# Nanobody design against a cupin type-2 domain-containing protein

Target, a bacterial cupin type-2 domain-containing protein: MDVTNYFPGDEMNLIDLGDGIKRKVTAYSDNLMCVEVHFEEGAVGALHSHPHEQITYILSGRFEFNIGGTKKILSAGDSTYKQPNIEHGAVCLEPGVLLDIFTPSRADFL

Starting nanobody, numbered sequentially along the chain: QVQLQESGGGLVQAGGSLRLSCAASGSTISKDFVGWYRQAPGKQREFVAISWDDSTHDAGSVKGRFTISRDNAKNTVYLQMNSLEPEDTAVYYCNVKETDGRYWGQGTQVTVSA

Computed backbone of the complex, before any changes:
């Protein structure tokens, strides 16, 4: 009861954050969280920072990432790593989905 | 709090050109994501173009016919629209995305006649 191992995708909610972005927490524990983030063309993940380490894997689309002031255009199959508290953001150039992985979990998403 | 005022809309024949302006006040927009969206009657608002830093991106639906630019000294963003088609008829909105909010202008009507 205290540990959930299975997270069927159709049982997890896709939440509309506005501004062309939707988010779905796909699985999590206290120390690890996986999140889908769906972007429309032109949508902006504003520059921000947080103490969580983060990996992003690009499932589809094309994005310009800004991580610590360095910019790079990435597409499906590419990944990023973000250290704790590094400022980062992204612009969606072609509609797509990012898979964000956090450690520890983003309690603010739950 | 930024306020946005669009201008430059009007009636133009197909194949023509038009330049929209979006004057910002209340805050400097030079560090912001600034964009143009449009909404045709009965349709959802659609992305047209965005500018950030020294970069721009225009939507595939406008196929490089539209160019966003800005004049930071005037705190103003422009949309140059060339080779206009009747399907470009819409209300055009400028939009600024800041860290703590997203702001829209009131819109300017563009009508492209055959």
């Amino acid at each position: 009861m205290d540990v959930t191992n299975y997270f069927p995708g159709d049982e997890m909610n896709l939440i509309d954050l506005g501004d062309g972005i939707k988010r779905k927490v796909t699985a999590y524990s206290d120390n690890l969280m996986c999140v889908e983030v769906h972007f429309e063309e032109g949508a902006v993940g504003a520059l921000h920072s947080h103490p969580h380490e983060q990996i992003t894997y690009i499932l589809s689309g094309r994005f310009e990432f800004n991580i610590g002031g360095t910019k790079k255009i990435l597409s499906a199959g590419d990944s990023t790593y973000k250290q704790p508290n590094i400022e980062h953001g992204a612009v969606c150039l072609e509609p797509g989905v990012l898979l964000d992985i956090f450690t520890p979990s983003r309690a603010d998403f739950l | 709090q930024v306020q946005l005022q669009e201008s430059g809309g009007g009636l133009v024949q197909a194949g023509g050109s038009l330049r929209l302006s979006c004057a910002a006040s209340g805050s400097t927009i030079s560090k912001d994501f600034v964009g143009w969206y449009r909404q045709a009657p009965g349709k959802q608002r659609e992305f047209v173009a965005i500018s950030w830093d020294d970069s721009t991106h225009d939507a595939g639906s406008v196929k490089g016919r539209f160019t966003i630019s800005r004049d930071n000294a005037k705190n103003t963003v422009y949309l140059q629209m060339n080779s206009l088609e009747p399907e470009d008829t819409a209300v055009y909105y400028c939009n600024v995305k800041e860290t703590d909010g997203r702001y829209w202008g009131q819109g300017t009507q563009v009508t492209v006649s055959a």

Every structure and binding outcome described here was computed rather than measured.

## 1. Ile50Thr and Ala59Val

In the presence of Ile50Thr and Ala59Val, predicted binding appeared greatly diminished from the starting design. Both CDR2 residues had only grazed the target, Ile50 at its Gly42 and Val44, and Ala59 at its Glu41. The variant could not be placed reliably, a loss those light contacts did not explain.

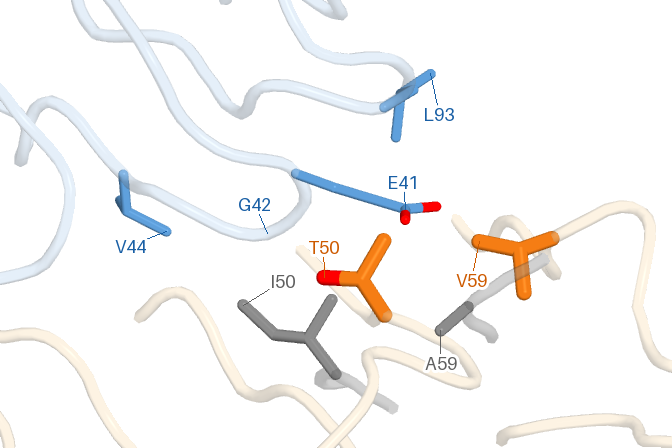
Ile50Thr and Ala59Val (old side chains gray, new ones orange) beside target Glu41, Gly42 and Val44 (blue). Each close-up shows one of several predicted models, with close polar atoms joined by dashes; only those that persist from model to model count as bonds in the text.

## 2. Phe33Ala and Glu98Asp

Swapping in Phe33Ala and Glu98Asp was predicted to leave an about equally good binder. In CDR1, alanine kept phenylalanine's contact with target Val44 but lost Val91, while CDR3 position 98 never engaged steadily. Binder Trp52 and His57 lost hydrogen bonds, but Ile50 and Trp52 gained packing, which may have compensated.

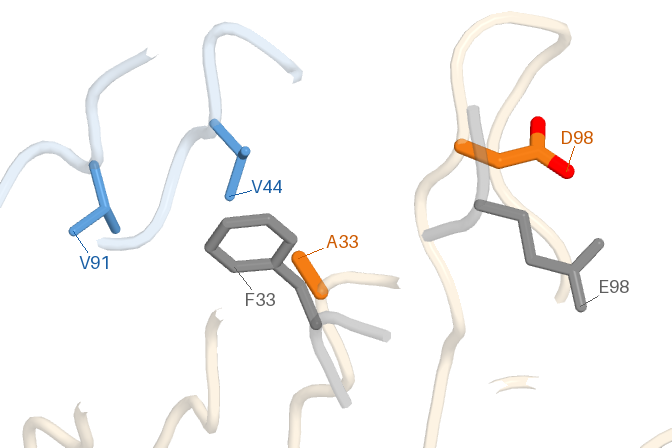
Phe33Ala and Glu98Asp with target Val44 and Val91.

## 3. Phe33Ile and Ser55Arg

Computed affinity following Phe33Ile and Ser55Arg turned out far lower. Binder Phe33 had rested on target Val44 and Val91, and Ser55 in CDR2 had brushed target Glu64. No trustworthy complex emerged. Branched isoleucine may have fitted the valines poorly, but neither swap was tested alone.

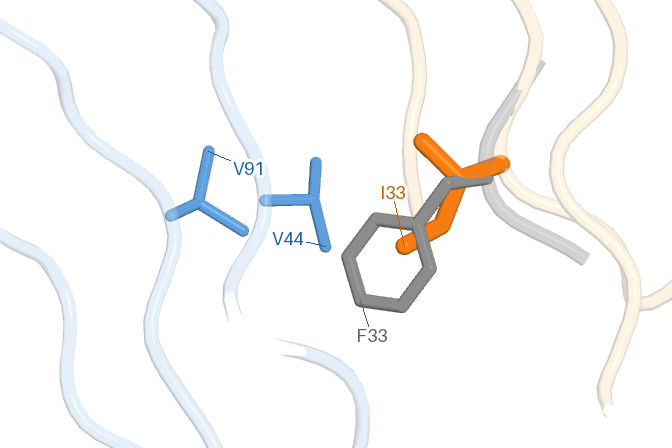
Phe33Ile beside target Val44 and Val91.

## 4. Phe33Trp and Trp52His

According to the model, Phe33Trp with Trp52His likely had little effect on binding. The larger ring at 33 reached beyond target Val44 and Val91 to Leu47, Asn66, Gly89 and Ala90. In CDR2, histidine traded tryptophan's contacts with target Glu64 and Val91 for a hydrogen bond to Asn66, so gains and losses may have cancelled.

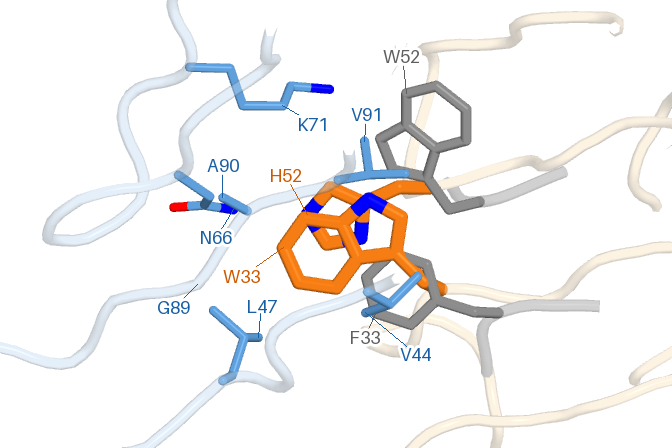
Phe33Trp and Trp52His with target Val44, Leu47, Asn66 and Val91.

## 5. Ser55Arg and Lys97Asn

With Ser55Arg and Lys97Asn present, modelled binding appeared essentially unaffected. Arginine formed a salt bridge with target Glu64, which serine had hardly reached. In CDR3, asparagine gave up lysine's salt bridge to target Asp19 and lay against Val44. Binder Asp53 also came near target Glu64, a repulsion that may have offset any gain.

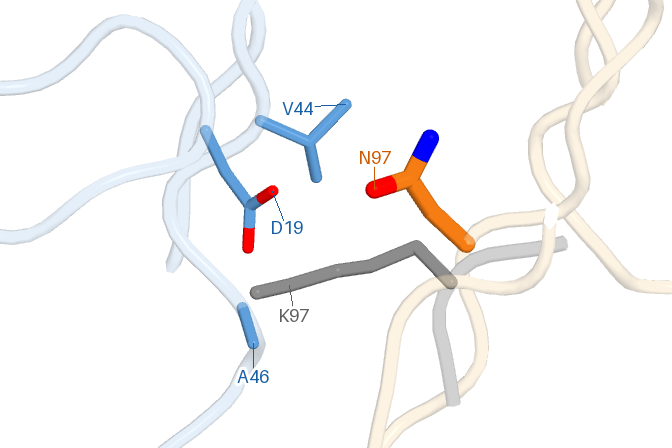
Lys97Asn with target Asp19, Val44 and Ala46.

## 6. His57Arg

Swapping in His57Arg was predicted to leave a much weaker binder. This CDR2 histidine had packed against target Glu41 and Leu93, hydrogen bonding to the former and to the backbone of the latter. Arginine gave no dependable binding mode despite the nearby acid, suggesting that histidine's shape and bonding geometry mattered more than charge.

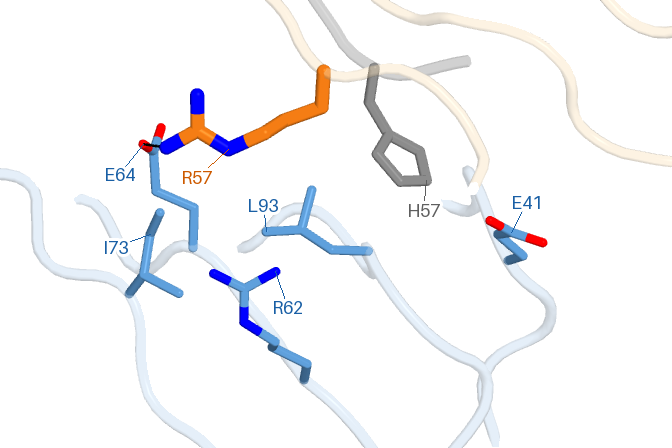
His57Arg among target Glu41, Arg62, Glu64 and Leu93.

## 7. Ile50Lys

Predicted affinity following Ile50Lys turned out far lower. Isoleucine had sat lightly against target Gly42 and Val44, and with lysine the model found no convincing arrangement. A long, charged side chain was probably costly to bury against this nonpolar patch.

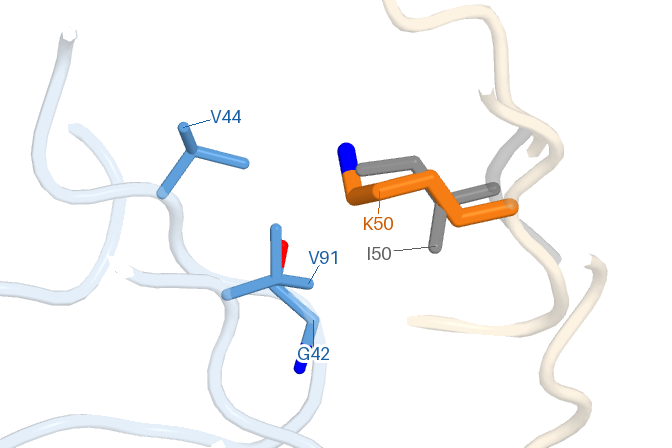
Ile50Lys beside target Gly42, Val44 and Val91.

## 8. Ser55Lys and His57Phe

From what the model said, Ser55Lys with His57Phe likely diminished binding severely. The variant's position on the target was uncertain. Serine had only skimmed target Glu64, whereas histidine had hydrogen bonded to target Glu41 and Leu93. A phenyl ring cannot make such bonds, a plausible cause, though the lysine may have contributed.

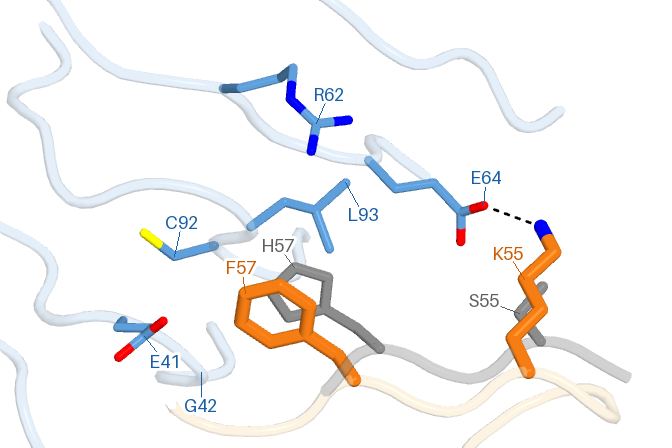
His57Phe and Ser55Lys with target Glu41, Glu64 and Leu93.

## 9. Lys97Ala

In the presence of Lys97Ala, predicted binding appeared enhanced, and this variant replaced the starting design as the current lead. The salt bridge to target Asp19 gave way to packing on Val44. Elsewhere, binder Tyr37 gained a hydrogen bond to the target's Gly42 backbone, binder Ile50 met target Val91, and binder Asp54 paired with target Lys71. The small side chain may have let the nanobody seat more closely.

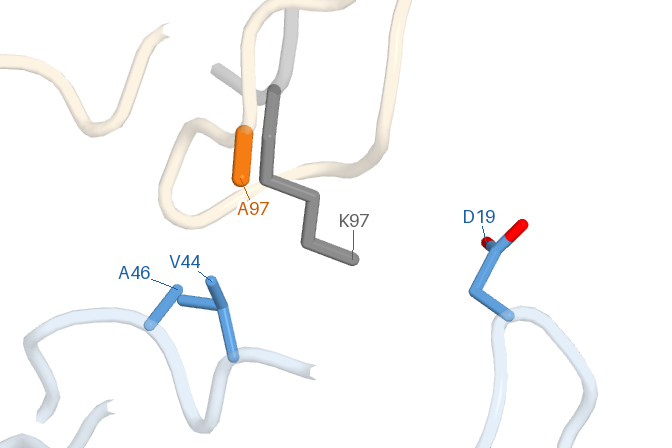
Lys97Ala with target Asp19, Val44 and Ala46.

## 10. Asp53Asn, Ser55Asp and Ala59Gly

Swapping Asp53Asn, Ser55Asp and Ala59Gly into the current lead was predicted to leave a weaker binder. Binder positions 53 and 54 lost their salt bridges to target Lys71. The new Asp55 turned serine's hydrogen bond with that lysine into a salt bridge, but lay close to the target's acidic Glu64. Position 59 still only grazed target Glu41, so the relocated charge seemed the likelier cause.

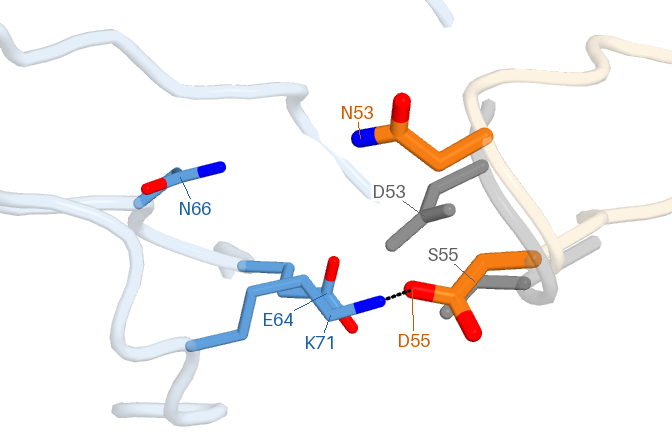
Ser55Asp and Asp53Asn with target Glu64, Asn66 and Lys71.

## 11. His57Asp

Modelled affinity following His57Asp turned out far lower. No reliable complex was obtained. Aspartate would put a negative charge beside target Glu41, histidine's hydrogen-bond partner, and was probably too short to reproduce the ring's contacts with target Leu93.

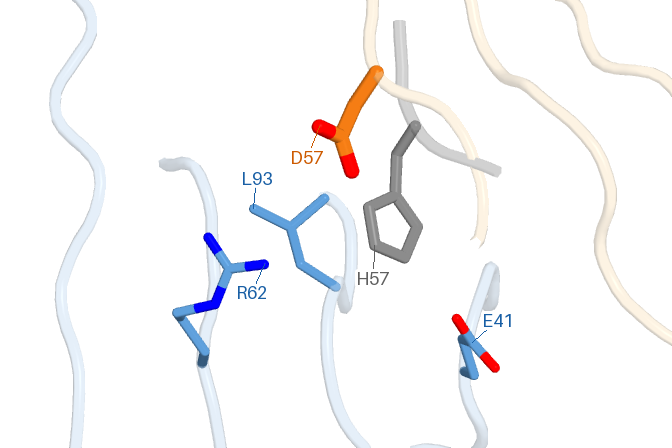
His57Asp beside target Glu41, Arg62 and Leu93.

## 12. Trp52Arg

The model indicated that Trp52Arg likely diminished binding sharply. Tryptophan had covered target Glu64 and Val91 and hydrogen bonded to the glutamate, while the arginine variant could not be positioned with confidence. Losing that packing while bringing a positive charge near target Lys71 may have been responsible.

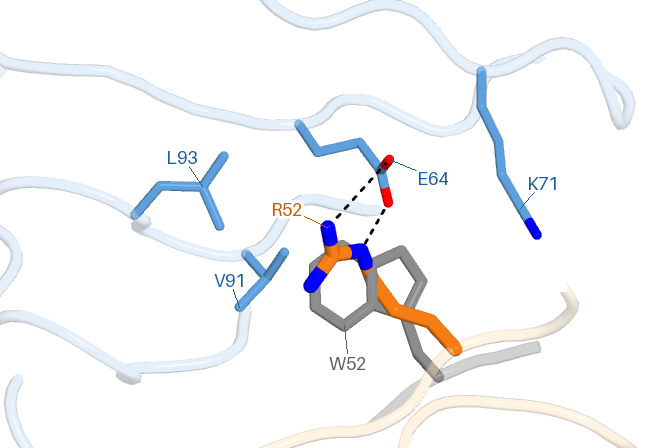
Trp52Arg with target Glu64, Lys71 and Val91.

## 13. Ser55Asn

With Ser55Asn present, computed binding appeared greatly diminished. In the current lead, serine hydrogen bonded to target Lys71. Asparagine can make similar bonds, yet gave no credible complex. The contacts left this unexplained, and size alone was a doubtful reason, since variant 5 had accommodated arginine here.

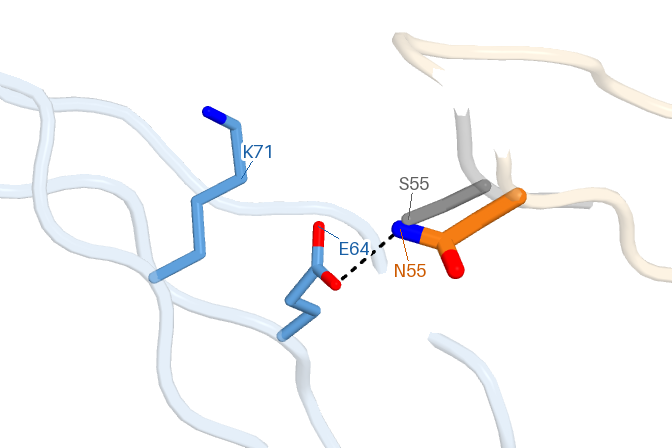
Ser55Asn beside target Glu64 and Lys71.

## 14. Asp54Trp

Swapping in Asp54Trp was predicted to leave a weaker binder. The CDR2 aspartate had formed a salt bridge with target Lys71, which tryptophan scarcely touched. Binder Phe33 gained packing on target Ala46, and binder Trp52 on target Phe65 and Asn66, but this apparently did not repay the lost charge pair.

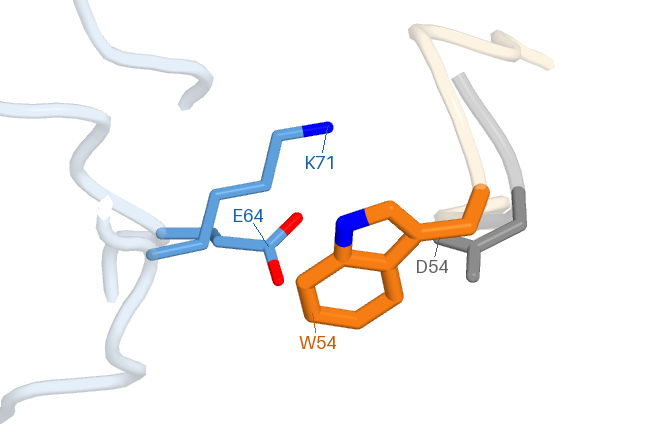
Asp54Trp beside target Glu64 and Lys71.

## 15. Phe33Tyr and Trp52Glu

Predicted affinity following Phe33Tyr and Trp52Glu turned out higher, and both joined Lys97Ala in the current lead. Tyrosine kept the packing on target Val44 and Val91, extended it to Leu47, Gly89 and Ala90, and hydrogen bonded to the Ala90 backbone.

Glutamate gave up tryptophan's hold on target Glu64 and Val91 for a hydrogen bond to Asn66, plus a salt bridge and backbone hydrogen bond with Lys71, although it sat near the like-charged Glu64. Binder His57 shifted its hydrogen bonding from target Glu41 and Leu93 to Glu64. Either swap, or both, could have produced the gain.

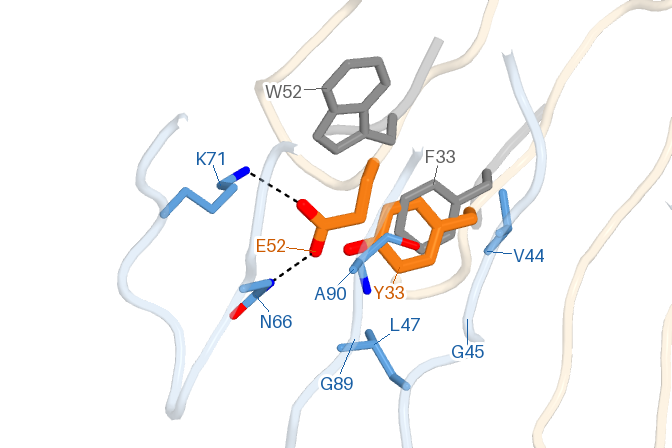
Phe33Tyr and Trp52Glu with target Val44, Leu47, Asn66, Lys71 and Ala90.

## 16. Thr99Asn

From what the model said, Thr99Asn likely had no appreciable effect on binding. The CDR3 threonine had skimmed the target loop at Ala46, Leu47 and His48, and asparagine settled against that histidine. The firmer contact seemed to add little, and the current lead stood.

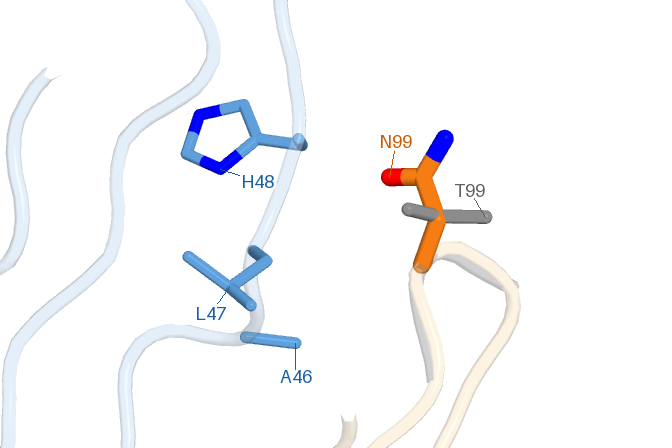
Thr99Asn beside target Ala46, Leu47 and His48.

## 17. Tyr33Glu, Ile50Phe and Ala97Leu

In the presence of Tyr33Glu, Ile50Phe and Ala97Leu, predicted binding appeared greatly diminished. The replaced residues had all lain on the nonpolar patch around target Val44 and Val91, and the variant had no well-defined placement. A charge in place of the ring, crowding by the larger residues at 50 and 97, or both could have disrupted the fit.

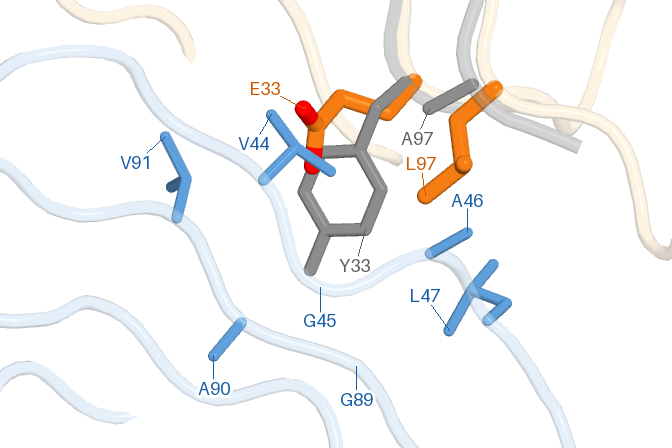
Tyr33Glu and Ala97Leu, laid onto the earlier design's pose, with target Val44, Ala46, Ala90 and Val91.

## 18. Asp58Tyr, Glu98Arg and Thr99Asn

Swapping in Asp58Tyr, Glu98Arg and Thr99Asn was predicted to leave a stronger binder, and all were kept. Binder position 58 in CDR2 made no lasting contact before or after, and position 98 still only brushed target Ala46, on which binder Ala97 no longer packed. Binder Asn99 again met target His48. Since Thr99Asn alone had been neutral, the gain probably involved at least one of the other swaps. Both removed negative charge from a binder facing an acidic target, but the contacts did not explain the result.

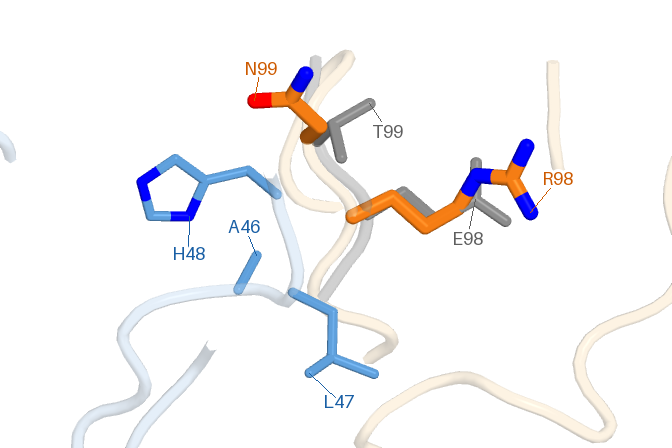
Thr99Asn and Glu98Arg with target Ala46, Leu47 and His48.

## The best design and what the predictions favored

Variant 18 was the best overall and was predicted to bind far better than the start. It carried Phe33Tyr, Trp52Glu, Asp58Tyr, Lys97Ala, Glu98Arg and Thr99Asn.

Final sequence: QVQLQESGGGLVQAGGSLRLSCAASGSTISKDYVGWYRQAPGKQREFVAISEDDSTHYAGSVKGRFTISRDNAKNTVYLQMNSLEPEDTAVYYCNVARNDGRYWGQGTQVTVSA

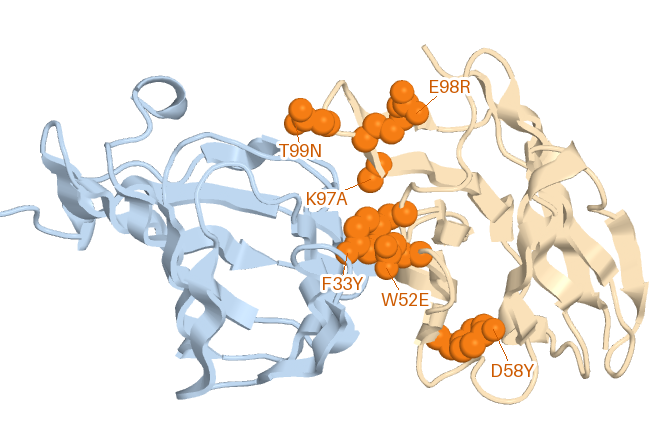
The final complex, with the target pale blue, the binder pale orange and side chains that differ from the start as orange spheres.

The predictions favored close nonpolar packing on the target strands bearing Val44 and Val91. The best binder used tyrosine at 33, which also bonded to the target backbone, isoleucine at 50 and a small alanine at 97. Around this patch, binder Tyr37 and Phe47 held the target's Glu41–Gly42 stretch, and binder Arg45, Arg102 and Trp104 engaged target Asp19, though none of these was varied.

In CDR2, the predictions favored acidic side chains at 52, 53 and 54 around target Lys71, serine at 55 for hydrogen bonding, and histidine at 57 against target Glu64 and Leu93. They argued against lysine at 50, arginine at 52, tryptophan at 54, asparagine at 55 and every tested replacement of binder His57.